# A minibinder on the strands of a serine/threonine protein kinase

The binder covered a surface made mostly of β-strands on a serine/threonine protein kinase. Aromatic and aliphatic side chains formed the middle of this patch, with charged and polar groups around its rim.

Target sequence: MEYELIGEGRHSKVFRDGKRAIKVEKLKGVAQKEARWLRILNKHGIGPKLLEVGKNYVVYEFVEGEYFEDILREGKLTWELLEKCLRKAFLMDKLGINKEEFHRPLKHIIVKKGKPRLIDFERCKEGKPKNLSQFISFLLKGKVNEEMKRALREYKREVNEKNFQKVLSLLKLHDIAKG

Starting binder, a 74-residue helical miniprotein: DDSENAKKTLDFFLEDPELYKSLSPRAKMAFIGFLLKMMADGKFTEEDRKELAKRFGKPFEEVEKAYKEKKAKQ

A model of the two together, with the target as the first chain:
């Protein structure tokens, strides 16, 4: 049966109802805030499709797949998959929207058939680009050398394909993915 | 474990009666369906079941009936 508890936080519970996820939000305004971010991000192909919002709940597409955590634990991270994940962070940086959770992406990226999907947008906020740099820091376990730091500073100054590619090329010098 | 998670989820809603009332029929069904599954799995005592009926009363009975009818059609 498809009525199950699939997630929880300090002030929230997430239930599955078939192809839908229903997130109950105890705190005032949080459901509306997450829905607002989902409406914006859905226009750019980011996040589960928003279906409904009420005073204390949000309904959205249930996203099937493996957590990024399981991909890493089982040694299944390929450069093809990783680049797709990095491009999600890059896109959000171009939009001026920080997810604020790319430094701990383990349960915020779901992968199915080699395609990553981002979830959980309640902490999003506008600001200077942090998504890619947070993710790079996570991938390198906080050990970011000076060349990468310089590339990330230039990327943050001007978020574009050229500067993203420079960061990606430097990342590929590390033995963190297959292929 | 599952039993502790079931009781915490119950308490999450019982501590704020307006929370449950604010849910759409679909959202209420998801919550009640979860509770009914936990009851079927033996995660609640008889005292827990009486407390559920007491706190959710008629709305709980209506949703439970709808849930059972949906299951019977499968």

All structures and outcomes here were computed, with no experimental check. Each variant was compared with the reference, the best design up to that point.

## 1. F34Y

Binder F34, in helix 3, rested against target E4, L5 and F15. Checked in silico, F34Y looked like an upgrade and became the reference.

Tyrosine kept the same partners. Its ring probably preserved the nonpolar packing while its hydroxyl suited the polar edge near target E4, although no new hydrogen bond appeared.

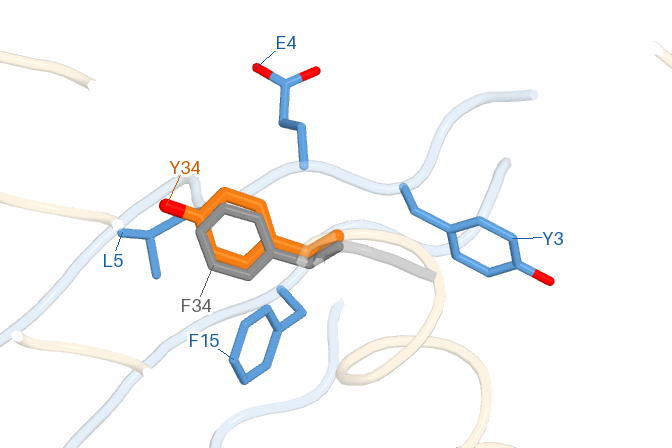
F34Y beside target Y3, E4, L5 and F15, with the old side chain in gray, the new one in orange and target residues in blue. Throughout, dashed lines are the polar contacts of just the one model drawn; the text follows the consensus of the predictions, so the two can differ.

## 2. S24V

Binder S24, in the loop before helix 3, lay against target Y57. Taken on its own, S24V appeared to strongly disfavor predicted binding and was dropped.

No reliable bound arrangement emerged. Valine branches close to the backbone and lacks serine's hydroxyl, and either feature may have been unsuitable in this loop.

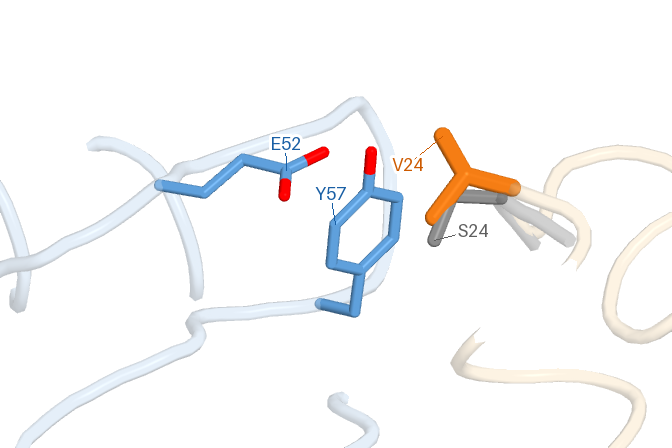
S24V with target E52 and Y57.

## 3. E15Q + F31M + G33I

Binder E15, in helix 1, formed a salt bridge with target K26. In helix 3, F31 contacted target F15 and G33 grazed target Y3. Against the target, this variant was predicted to perform far worse than the reference and was discarded.

Its placement was uncertain. Losing a charge pair, removing an aromatic ring or adding bulk at a glycine could each have been responsible.

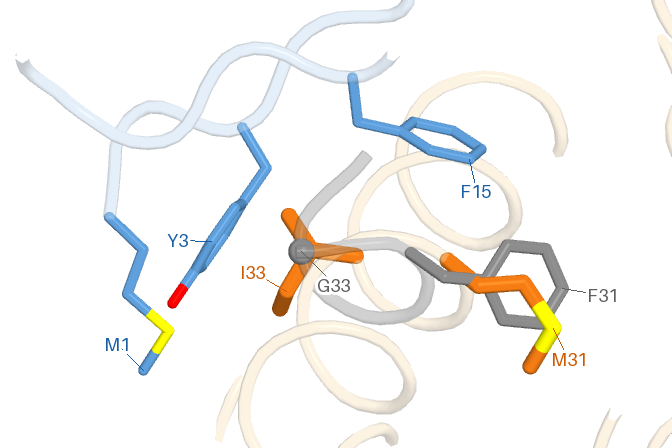
G33I and F31M with target M1, Y3 and F15.

## 4. L19R + S22G

In helix 2, binder L19 leaned on target V24, K26 and N56, while S22 hydrogen-bonded to target N56. In silico, the pair looked like a downgrade and was not kept.

The arginine made a backbone hydrogen bond with target N56, but lost target V24 and sat against the like-charged target K26. The glycine only brushed target N56 and Y57, and binder F12, S24 and R26 also lost contacts. Charge repulsion and the missing serine hydroxyl were both plausible costs.

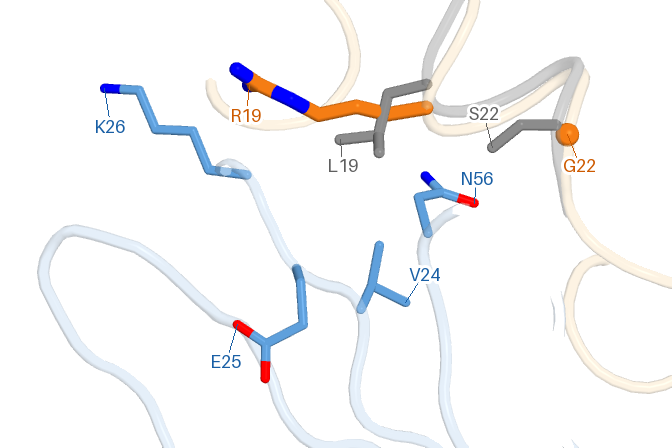
L19R and S22G with target V24, E25, K26 and N56.

## 5. T9D

Binder T9, in helix 1, sat against target F15. By itself, T9D appeared highly unfavorable for predicted binding and was rejected.

The binder could not be positioned with confidence. Aspartate lacks threonine's methyl group, and burying its charge against an aromatic ring would probably be expensive.

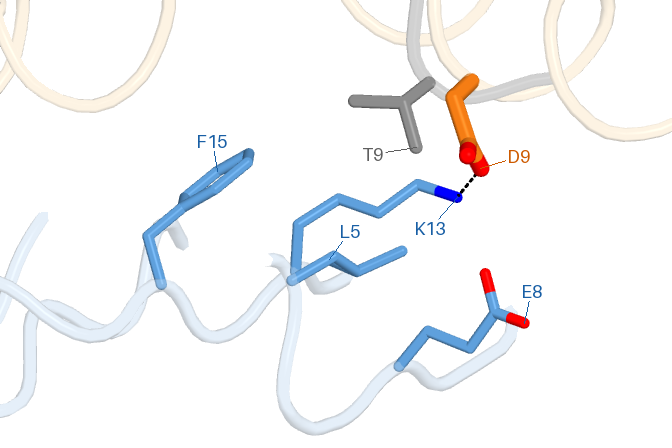
T9D with target L5, E8, K13 and F15.

## 6. S24W + M29I

Binder S24 touched target Y57, while M29, in helix 3, just reached target Y3. The doubly substituted form performed far worse than the reference in the calculation and was set aside.

No dependable complex was obtained. As with valine, a larger nonpolar residue may have fitted poorly at binder position 24, but M29I could also have contributed.

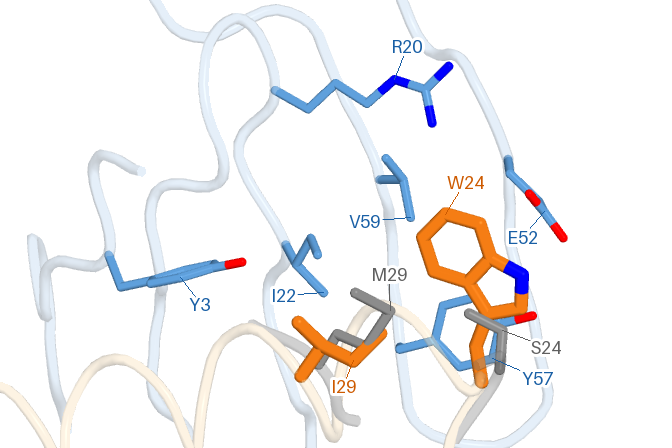
S24W and M29I with target Y3, R20, I22, E52 and Y57.

## 7. N5R + D41E

Binder N5, in helix 1, made glancing contact with target E8, and D41, in helix 3, had no lasting partner on the target. Checked computationally, the pair looked like an improvement and became the reference.

The arginine lay along target L5 and formed a salt bridge with target E8, while binder E41 stayed out of contact. A long side chain with a positive tip suits such neighbors and was the likelier explanation, though neither substitution was tested alone.

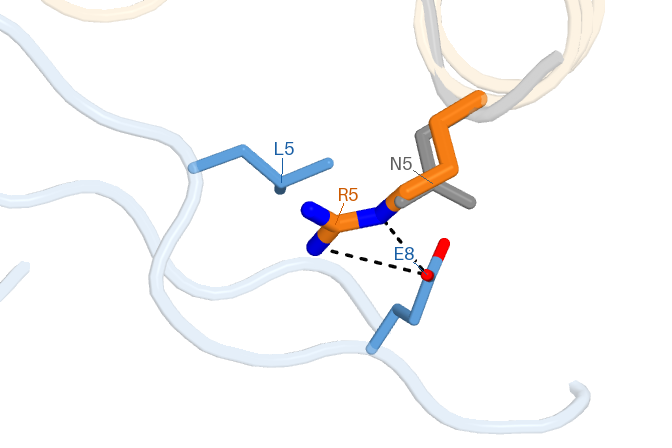
N5R with target L5 and E8.

## 8. M39Q

Binder M39, in helix 3, made no persistent contact with the target. On its own, M39Q appeared to weaken predicted binding greatly and was dropped.

Glutamine did not engage the target either, and binder Y67 gained contact with target Y3. These contacts did not explain the loss; methionine may have supported the binder's own fold.

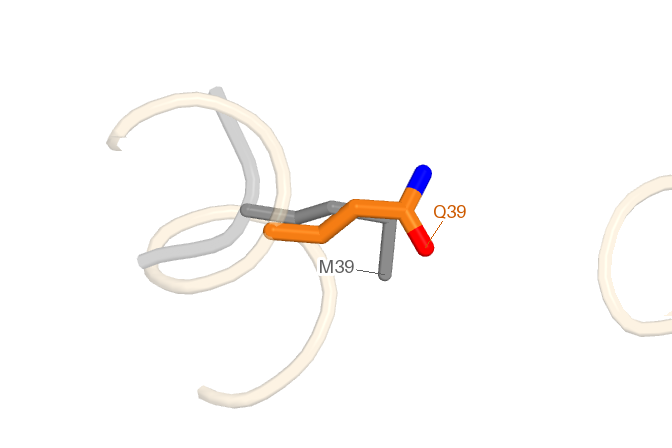
M39Q, with no target residue near enough to draw.

## 9. P17I + M38A

Neither binder P17, in helix 2, nor M38, in helix 3, consistently touched the target. This form was predicted to perform worse than the reference and was not retained.

Both positions remained out of contact, while binder A30 gained contact with target F15. The interface offered no explanation, though shortening the methionine might have loosened internal packing.

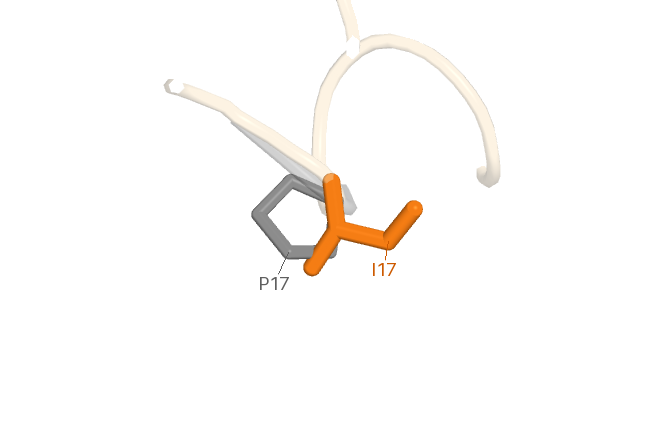
P17I, with no target residue in range.

## 10. P59S

Binder P59, in helix 5, had no stable target contact. Checked in silico, P59S looked like a wash, so the reference stood.

Serine also stayed clear of the target. Binder M29 settled against target Y3, with no evident benefit.

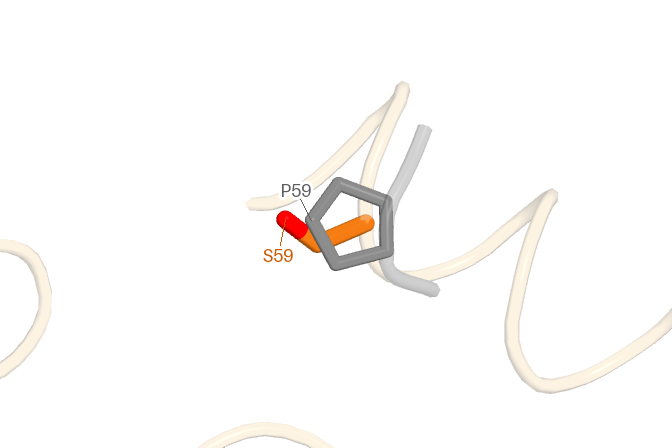
P59S, with no target residue close enough to show.

## 11. L10M + P17I + P59S

Binder L10, in helix 1, lacked a regular target partner, as did P17 and P59. Taken together, these substitutions appeared to favor predicted binding, and the variant became the reference.

None of the new side chains engaged the target. Elsewhere, binder M29 and Y67 gained packing on target Y3 and binder A30 on target F15, while binder T9 lost target K13. A subtle repositioning may have helped, but no single substitution could be credited. The result also made M38A the likelier problem in variant 9.

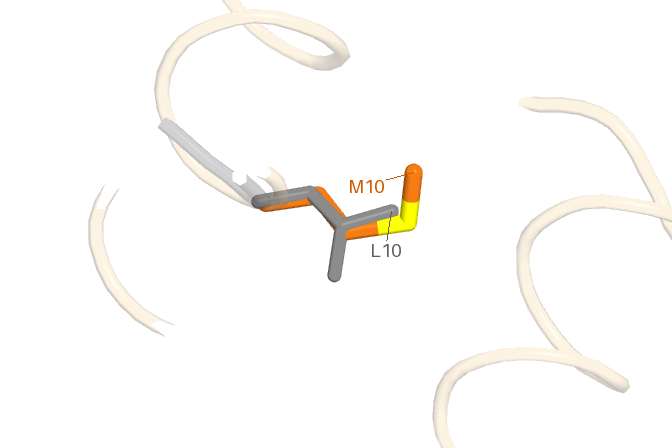
L10M, with no target residue nearby to draw.

## 12. L19M + A27H + Y34E

Binder L19 contacted target V24, K26 and N56. In helix 3, A27 skimmed target I22, and Y34 covered target E4, L5 and F15. This form was predicted to perform far worse than the reference and was discarded.

Its binding mode was unresolved. Replacing an aromatic ring with a negative charge near target E4 was a plausible cause, but the other substitutions could not be cleared.

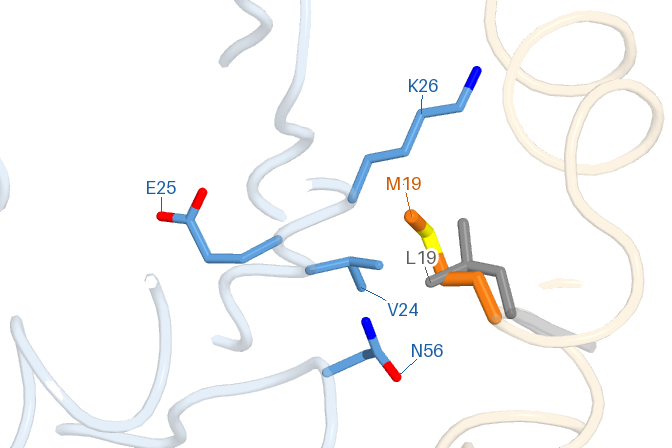
L19M with target V24, E25, K26 and N56.

## 13. L23A

Binder L23, in the loop after helix 2, nestled against target V24 and Y57. In silico, L23A looked like a step down and was rejected.

Alanine kept only target Y57. Binder F12 picked up target V24, and binder S24 traded its packing for hydrogen bonds to target E52 and Y57. However, binder S22 lost its hydrogen bond to target N56, and binder R26 its salt bridge to target D17. Leucine's bulk probably held this region in place.

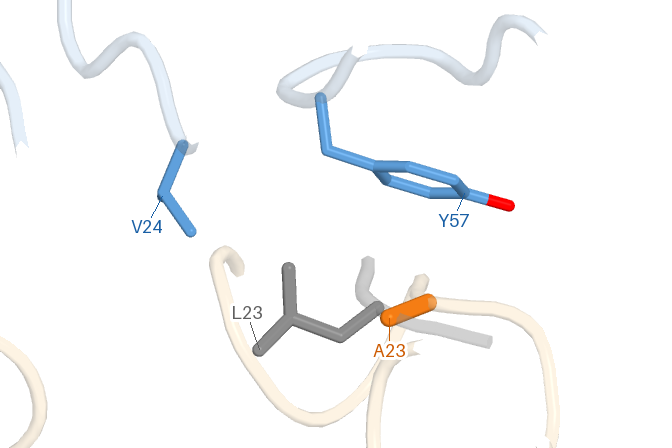
L23A with target V24 and Y57.

## 14. G33F

Binder G33 made only marginal contact with target Y3. In isolation, G33F appeared to strongly disfavor predicted binding and was not kept.

The new ring did pack against target Y3, and binder T9 regained target K13 with a hydrogen bond. But binder M29, Y67 and K70 all lost their hold on target Y3. Glycine probably left room for these neighbors, a reading also consistent with the variant containing G33I.

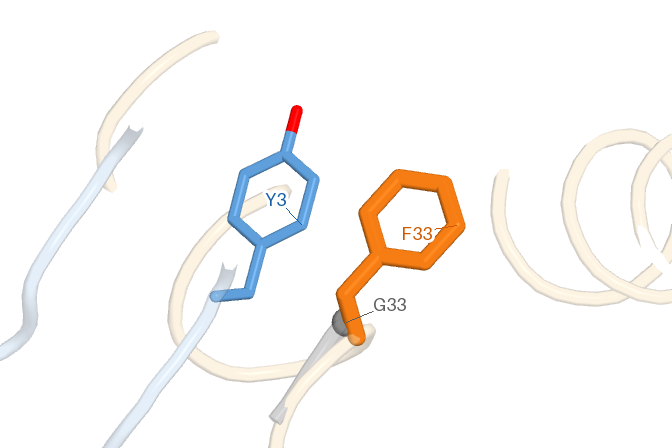
G33F with target Y3.

## 15. A27M + A30Y + K70N

In helix 3, binder A27 lightly touched target I22 and A30 met target F15. Binder K70, in helix 5, hydrogen-bonded to target Y3. The combined form performed far worse than the reference in the prediction and was dropped.

No convincing docked structure resulted. Enlarging the alanines may have crowded the strands, and asparagine may have been too short to reach target Y3.

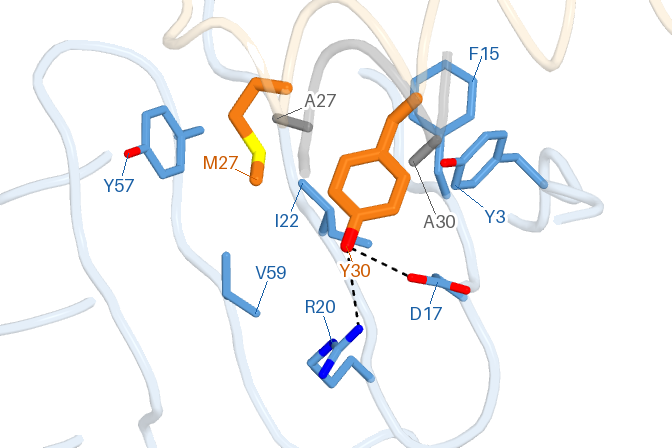
A30Y and A27M with target Y3, F15, I22 and Y57.

## The final design

Variant 11 was the best overall, carrying N5R + L10M + P17I + F34Y + D41E + P59S. It was predicted to bind far better than the start, with a confidently modelled interface.

Final sequence: DDSERAKKTMDFFLEDIELYKSLSPRAKMAFIGYLLKMMAEGKFTEEDRKELAKRFGKSFEEVEKAYKEKKAKQ

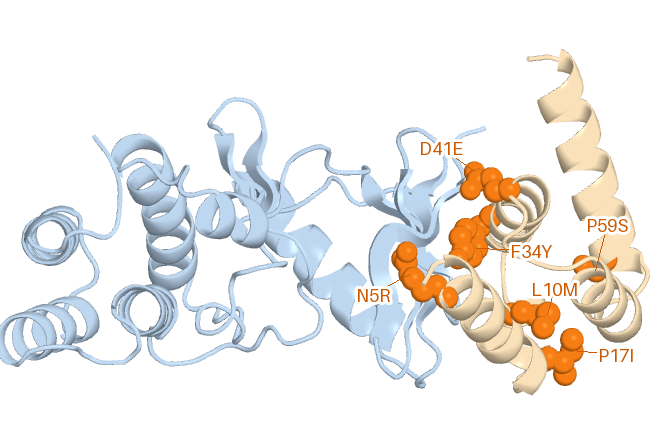
The final complex, with the target in pale blue, the binder in pale orange and substituted side chains as orange spheres.

## What this target wants

The predictions favored a largely nonpolar center. Binder T9, F13, A30, F31 and Y34 surrounded target F15, with tyrosine preferred over phenylalanine at position 34. Binder F13, L19 and L23 covered target V24, and position 23 needed more bulk than alanine. Binder F12 lay over target H11, S12, K13 and K26.

At the rim, the favored design paired binder R5 with target E8, binder E15 with target K26, and binder R26 with target D17. Binder S22 hydrogen-bonded to target N56, and binder M29, Y67 and K70 gathered around target Y3.

The predictions favored keeping binder S24 small and polar, G33 tiny and M39 nonpolar, and they argued against aspartate at position 9. More tentatively, since these substitutions came in combinations, they discouraged enlarging binder A27 or A30, shrinking M38, or placing like charges beside target E4 or K26.